A phenylalanine on a helix of the target, a DUF3263 domain-containing protein from Arthrobacter, was the most distinctive residue of the site, which also took in other helical surfaces and a glycine-rich loop. The binder was an antibody Fv, numbered sequentially along each chain rather than by an antibody scheme. All structures and outcomes were computed, not measured, and real binding may differ.

Target sequence: MISERDQQRRTCAAFRQTSLSLYELWLRYVGLGGNAGEEEVDAYLYSSLLLPAFERDMLAHAVNEFIAEQPAPPRAPYSGEGRGGS

Starting design: VH: EVQLVESGGGVVQPGGSLRLSCVASGFTFGDYVSNWVRQAPGKGLEWVAFVSTDSYFIYYAESVRGRFTISRDDSKNTVFLQMDSLRPEDTAIYYCAKVEVAFGSSSSPQRETHWGQGTLVTVSS VL: QSALTQPASVSGSPGQSITISCTGTSSDVGGYSYNSWYRQHPGEAPKAIIFDVSNRQSGISNRFSGSKFGNTASLTISGLQAEDEADYYCAARTETSPFLFGGGTKVTVL

A model of the two together, with the target as the first chain:
Amino acid sequence: MISERDQQRRTCAAFRQTSLSLYELWLRYVGLGGNAGEEEVDAYLYSSLLLPAFERDMLAHAVNEFIAEQPAPPRAPYSGEGRGGS
Amino acid sequence: EVQLVESGGGVVQPGGSLRLSCVASGFTFGDYVSNWVRQAPGKGLEWVAFVSTDSYFIYYAESVRGRFTISRDDSKNTVFLQMDSLRPEDTAIYYCAKVEVAFGSSSSPQRETHWGQGTLVTVSS
Amino acid sequence: QSALTQPASVSGSPGQSITISCTGTSSDVGGYSYNSWYRQHPGEAPKAIIFDVSNRQSGISNRFSGSKFGNTASLTISGLQAEDEADYYCAARTETSPFLFGGGTKVTVL
């Protein structure tokens, strides 16, 4: 089990790497059954408010679901791949 | 008008199985968190099972864990409770309770819980 | 996990105000704010009255109000009427249950 604070920090870090707004994250979270308001989610992510485990897990899932929806990063090509010009 | 209709209750012997259904209609906004709640004769309300809108979060009361399975079929607006290895203490009216969330221009969603009329399950020899 | 504690019964005369308490812990009622109230008339399904501590469900009279202080949530019924005679349940999310009910309170109108 990770600590409440460690989960908070890692969820915030993951969220900051996404293009989600706080409002978009909150909408996804409420759809999963989340009980916290947008202001409380903001306080959880960016300040000292800790939320109960159900809420923390639903927020984490909302972030992870969005991450899973994103396309894979482009790969760097080898010299023999795609000989087209610009 | 929101309507929840439970069905599938009946009389069954200990060790038997039943499958309950809750069909929803009249909701204005998207999918909803769903719960089963039961009430034994002359007793209070007891939460039984929870399923999130995407079925990712599923929780059970300890008294039914391993014996009951909640699921949903969103194409039919239906939530199920499969009840296996039934015991006399599972005798109750089983209610479907769904939370509707309204998103408007407000940052605070309106949460409304809707209840069906229940279906009776009797487990006896 | 502790059950939410409600008085077994509360009574009042028509026109009076009554209050039903629901005591939990800092991990449920005193924690995050999913406290709700349900009314059940004899032989009927429960009906939601209050969500998120103090917000009335659609169609619920403003005679019903909810509040919270510390680990105790309260439902107040003002202007008590005969039709308020029912069982009332509080509910909250706990560390282990997304939806835990109190034992219920029978309201009697004298």

In the starting model, that residue, target Phe54, lay against heavy-chain Tyr59 and light-chain Arg93 and Pro98. The starting design served as the first running best.

## Trial 1

Heavy-chain phenylalanine 57 to leucine, paired with light-chain tyrosine 32 to phenylalanine, scored far below the running best. Heavy-chain Phe57, in CDR-H2, had rested on target Asp57, Met58 and His61, and light-chain Tyr32, in CDR-L1, on target Glu40, Leu51 and Pro52. One mutation removed an aromatic ring and the other a hydroxyl, but the variant could not be placed reliably, so neither loss could be assessed.

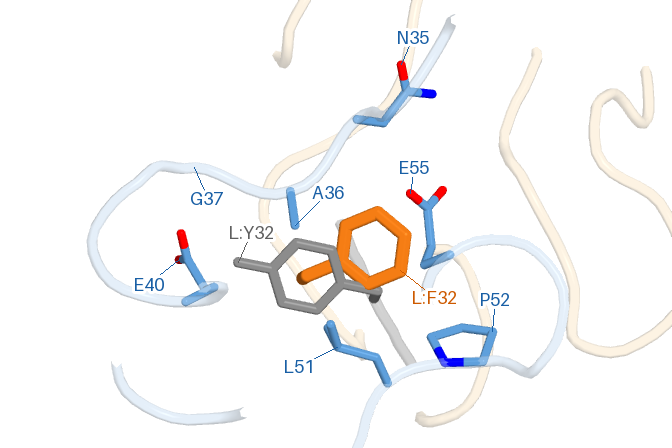
Light-chain tyrosine 32 to phenylalanine near target Glu40, Leu51, Pro52 and Glu55, with the old side chain gray, the new one orange and target residues blue. Each close-up shows one of several predicted models, with close polar atoms joined by dashes; the description keeps to bonds found in a majority of the models.

## Trial 2

Changing heavy-chain threonine 53 to leucine and tyrosine 59 to glutamine was expected to hurt greatly. Both positions lay in CDR-H2, where the threonine had hydrogen-bonded to the backbone of target Gly31 and the tyrosine had packed against target Phe54. Glutamine offers no ring to cover that phenylalanine, a possible cause, although the new binding geometry was too uncertain to confirm it.

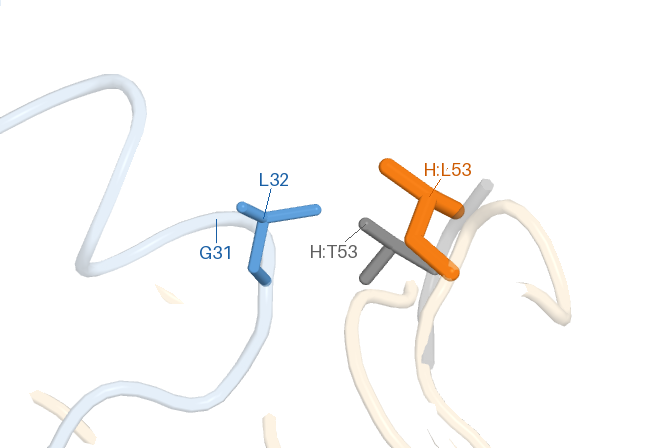
Heavy-chain threonine 53 to leucine, beside target Gly31 and Leu32.

## Trial 3

The variant carrying heavy-chain aspartate 54 to isoleucine and glycine 104 to leucine scored well below the running best. The aspartate had hydrogen-bonded to target His61, despite sitting near the like charge of target Glu65; the CDR-H3 glycine had made no consistent contact. Isoleucine would remove the repulsion and the hydrogen bond alike, while leucine could restrict the loop. No dependable model of the complex emerged.

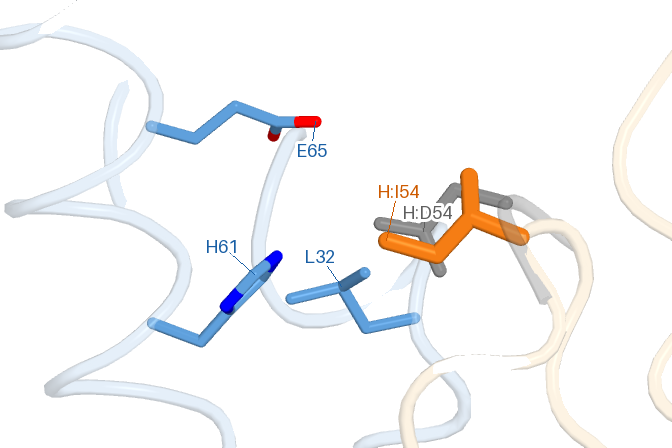
Heavy-chain aspartate 54 to isoleucine, with target Leu32, His61 and Glu65.

## Trial 4

Heavy-chain valine 33 to aspartate and aspartate 54 to threonine together scored far lower than the running best. The CDR-H1 valine had only grazed target Gly31, Leu32 and Gly33, which offer no positive charge to an aspartate. Threonine can hydrogen-bond, but might not reach target His61 as the original aspartate had. With the binder's placement unresolved, both explanations remained conjecture.

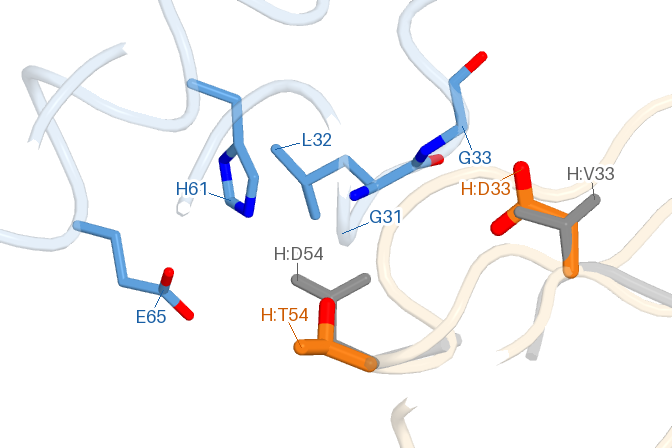
Heavy-chain valine 33 to aspartate and aspartate 54 to threonine, laid onto the earlier design's pose near target Gly31, Leu32, Gly33, His61 and Glu65.

## Trial 5

Heavy-chain serine 107 to leucine, with light-chain tyrosine 34 to histidine, scored about level with the running best and was not kept. In CDR-H3, the serine had brushed target Trp26, and the leucine brushed target Tyr23 instead. In CDR-L1, the tyrosine's packing on target Asn35 gave way to faint histidine contacts with Asn35 and Glu40. Heavy-chain Val101 also lost its packing on target Val30. These lost contacts apparently carried little net cost.

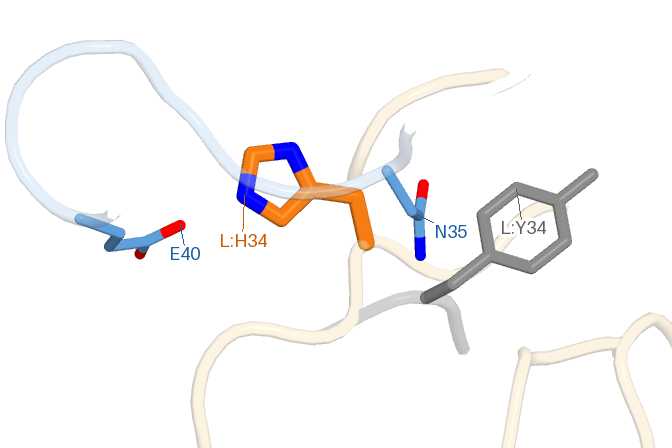
Light-chain tyrosine 34 to histidine, beside target Asn35 and Glu40.

## Trial 6

Mutating heavy-chain phenylalanine 57 to tryptophan and arginine 111 to glycine gave a score far below the running best. The larger ring may have fitted poorly against target Asp57, Met58 and His61. Glycine also removed the CDR-H3 side chain of a residue that had hydrogen-bonded to the backbone of target Gly34. The prediction settled on no clear arrangement, leaving the cause open.

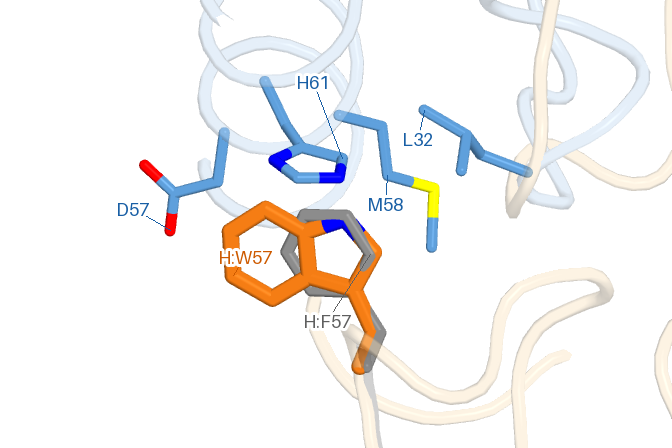
Heavy-chain phenylalanine 57 to tryptophan, laid onto the earlier design's pose near target Leu32, Asp57, Met58 and His61.

## Trial 7

Heavy-chain valine 101 to leucine, combined with light-chain tyrosine 34 to arginine, scored above the running best, and both mutations were carried forward. The longer CDR-H3 leucine retained the valine's packing on target Val30 and extended it to Gly31. Where the tyrosine had simply leaned on target Asn35, the arginine made a backbone hydrogen bond to it and a salt bridge with Glu40. Light-chain Ser33 gained a hydrogen bond to target Asn35 as well.

A long, positively charged side chain plausibly suited this acidic spot better than tyrosine or histidine, though the leucine's share of the gain could not be separated.

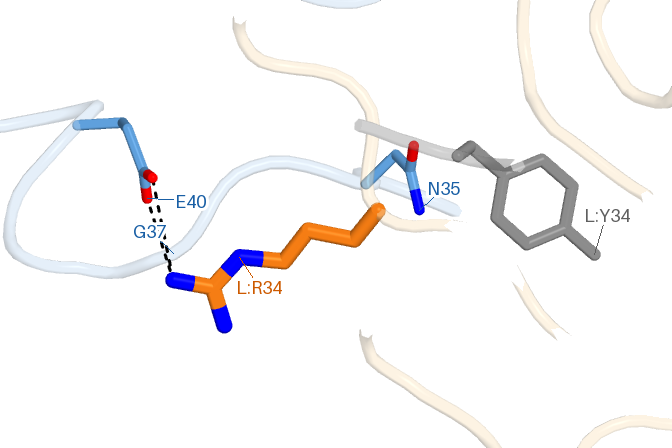
Light-chain tyrosine 34 to arginine, with target Asn35, Gly37 and Glu40.

## Trial 8

Heavy-chain phenylalanine 57 to tyrosine and light-chain serine 33 to arginine were together expected to hurt substantially. The tyrosine kept target Met58 but exchanged Asp57 and His61 for Leu32, and the arginine replaced the serine's hydrogen bond to target Asn35 with packing.

Heavy-chain Phe50 left target Met58, heavy-chain Tyr59 left target Phe54, and heavy-chain Ser107 lost a backbone hydrogen bond to target Tyr23. New packing on target Gly31, Gly33 and Asn35 apparently did not compensate for the reduced helix contact.

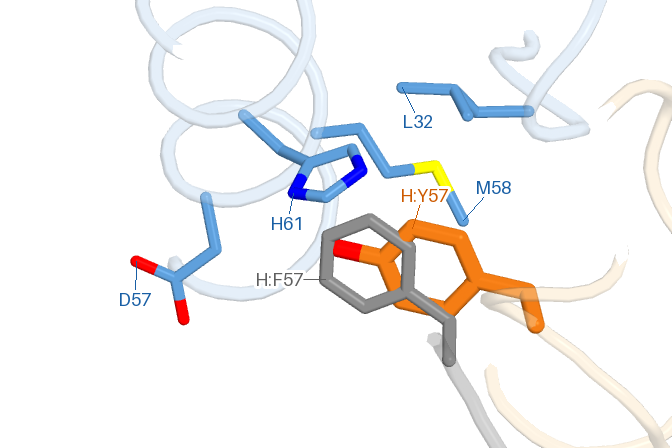
Heavy-chain phenylalanine 57 to tyrosine, among target Leu32, Asp57, Met58 and His61.

## Trial 9

With heavy-chain threonine 53 to isoleucine and light-chain phenylalanine 99 to methionine, the design scored above the running best and replaced it. By this stage the threonine only skimmed target Gly31, as did the isoleucine. Neither side chain at the CDR-L3 position engaged the target consistently, so the contacts did not explain the gain. The result did suggest that heavy-chain position 53 could do without a hydroxyl in this background.

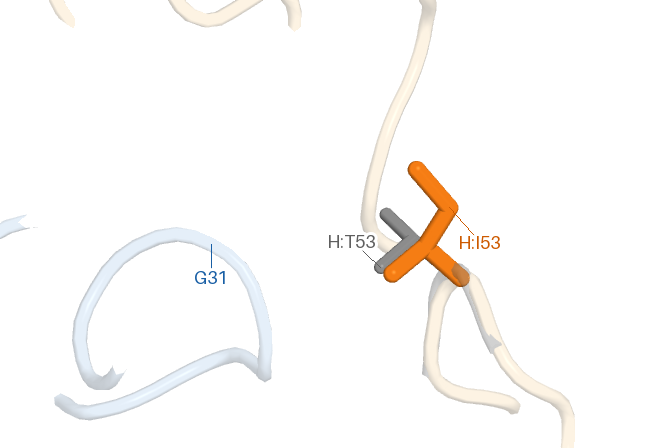
Heavy-chain threonine 53 to isoleucine, next to target Gly31.

## Trial 10

Heavy-chain tyrosine 56 to isoleucine, alongside light-chain tyrosine 32 to asparagine, scored far below the running best. The CDR-H2 isoleucine preserved packing on target His61 and added Leu32, which heavy-chain Ser52 and Phe57 also contacted. Light-chain Tyr32 had by then been covering target Ala36, Leu51, Pro52 and Glu55 and hydrogen-bonding to Glu55. The smaller asparagine traded all this for a hydrogen bond to the backbone of target Leu50, probably a poor exchange, although either mutation could have contributed.

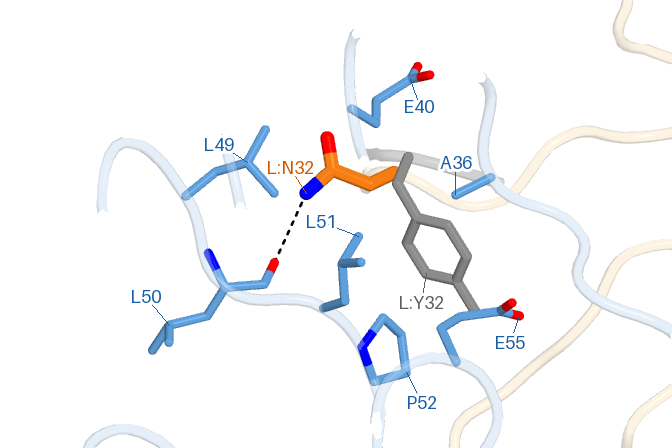
Light-chain tyrosine 32 to asparagine, near target Ala36, Leu50, Leu51, Pro52 and Glu55.

## Trial 11

Pairing heavy-chain tyrosine 56 to isoleucine with light-chain arginine 34 to tyrosine was expected to hurt severely. The first mutation took away the ring against target His61. The second restored the starting residue, which could not form the arginine's salt bridge with target Glu40. The model gave no trustworthy position for the binder, and the two effects could not be told apart.

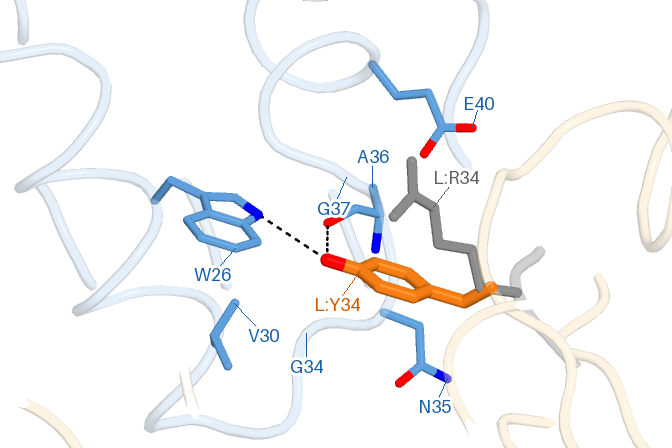
Light-chain arginine 34 to tyrosine, near target Gly34, Asn35, Ala36, Gly37 and Glu40.

## Trial 12

The combination of heavy-chain tyrosine 56 to isoleucine and light-chain threonine 94 to glycine scored well below the running best. Isoleucine still packed on target His61, and the CDR-L3 glycine, like the threonine, was only marginally in contact with target Phe54. Heavy-chain Phe57 gained contact with target Leu32, and heavy-chain Asp54 no longer lay close to target Glu65.

These shifts did not account for so large a drop. The isoleucine had now appeared in three poorly scoring pairs, suggesting a preference for tyrosine there, though it was never tested alone.

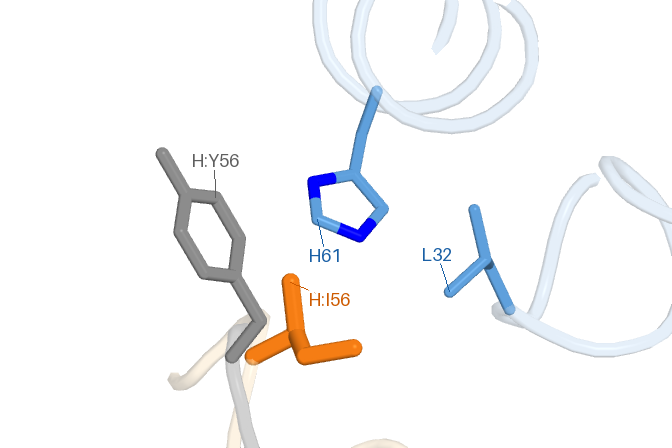
Heavy-chain tyrosine 56 to isoleucine, beside target Leu32 and His61.

## Trial 13

Heavy-chain phenylalanine 50 to glutamine and light-chain tyrosine 32 to methionine jointly scored far under the running best. Polar glutamine was probably a weaker partner for target Met58, on which the CDR-H2 phenylalanine had packed. Methionine could supply neither the tyrosine's flat ring against target Leu51 and Pro52 nor its hydrogen bond to Glu55. The complex was too poorly defined to show the replacements' contacts.

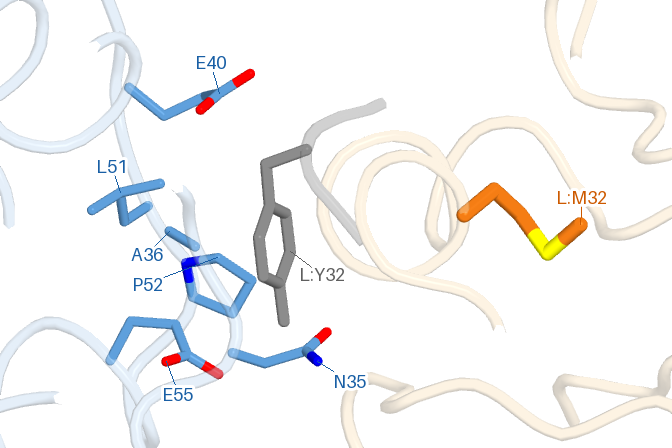
Light-chain tyrosine 32 to methionine, laid onto the earlier design's pose near target Ala36, Leu51, Pro52 and Glu55.

## Trial 14

Heavy-chain alanine 102 to glutamate, with light-chain serine 97 to glutamine, was expected to make little difference, and the running best stood. Neither alanine nor glutamate held a contact from CDR-H3, while serine and glutamine both just reached target Phe54 from CDR-L3. These peripheral positions seemed to tolerate longer polar side chains without benefiting from them.

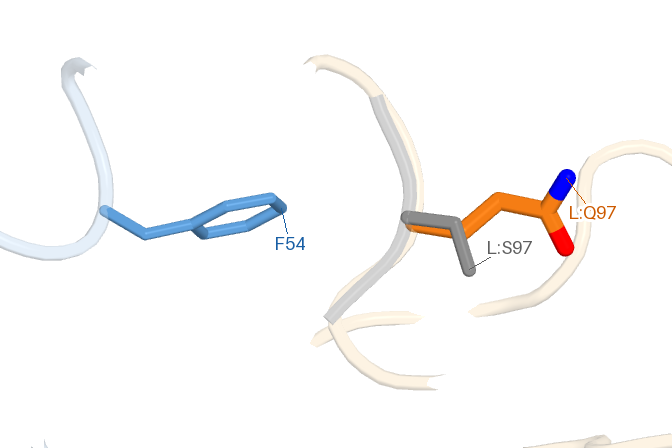
Light-chain serine 97 to glutamine, beside target Phe54.

## Trial 15

Heavy-chain phenylalanine 57 to lysine and light-chain serine 33 to lysine produced a design that scored far below the running best. The binder adopted a different pose. The heavy-chain lysine abandoned target Asp57, Met58 and His61 to pack on Asn35 and form a salt bridge with Glu40. The light-chain lysine paired with target Glu65 in place of the serine's hydrogen bond to Asn35. The new salt bridges apparently did not make up for the original fit.

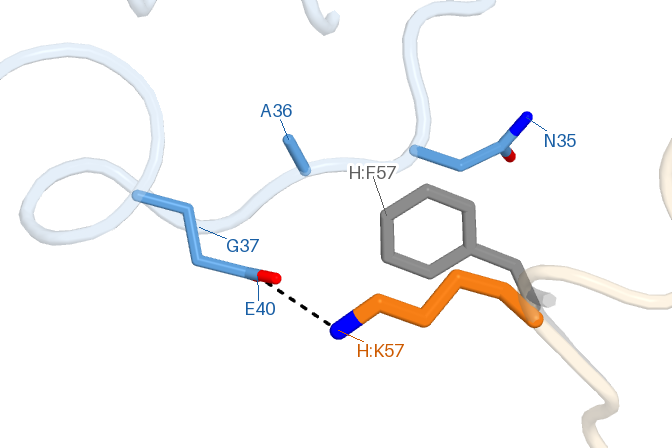
Heavy-chain phenylalanine 57 to lysine, with the old binder laid onto the new pose near target Asn35, Ala36, Gly37 and Glu40.

## The resulting design

The best design overall came from trial 9 and scored far above the start, with a moderately confident predicted interface. It carried heavy-chain Ile53 and Leu101 and light-chain Arg34 and Met99.

Final design: VH: EVQLVESGGGVVQPGGSLRLSCVASGFTFGDYVSNWVRQAPGKGLEWVAFVSIDSYFIYYAESVRGRFTISRDDSKNTVFLQMDSLRPEDTAIYYCAKVELAFGSSSSPQRETHWGQGTLVTVSS VL: QSALTQPASVSGSPGQSITISCTGTSSDVGGYSRNSWYRQHPGEAPKAIIFDVSNRQSGISNRFSGSKFGNTASLTISGLQAEDEADYYCAARTETSPMLFGGGTKVTVL

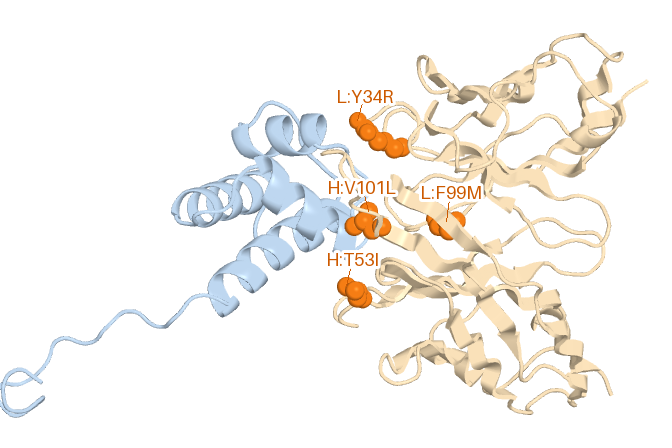
The whole final complex, with the target pale blue, the binder pale orange and side chains that differ from the start as orange spheres.

## What the predictions favored

On the target helix running from Phe54 to His61, the predictions favored aromatic packing: heavy-chain Phe50 and Phe57 on Met58, Tyr56 and Phe57 on His61, and Tyr59 on Phe54. Heavy-chain Asp54 added a hydrogen bond to target His61, and light-chain Pro98 also covered target Phe54. Target Trp26, Leu27 and Val30 were met by nonpolar heavy-chain Pro109, Phe103 and Leu101, respectively.

Around the glycine-rich loop and nearby glutamates, the predictions favored hydrogen bonding and well-placed positive charge. Light-chain Arg34 and Arg93 paired with target Glu40 and Glu55, respectively, light-chain Ser33 bonded to target Asn35, and heavy-chain Arg111 to the backbone of target Gly34. Light-chain Tyr32 combined a ring against target Leu51 and Pro52 with a hydrogen bond to Glu55.

The predictions argued against replacing heavy-chain Phe57 or light-chain Tyr32, even conservatively, and against nonpolar or short uncharged residues at heavy-chain 54, isoleucine at heavy-chain 56, or long basic residues at light-chain 33. Because every trial changed two positions, these preferences remained inferences from pairs.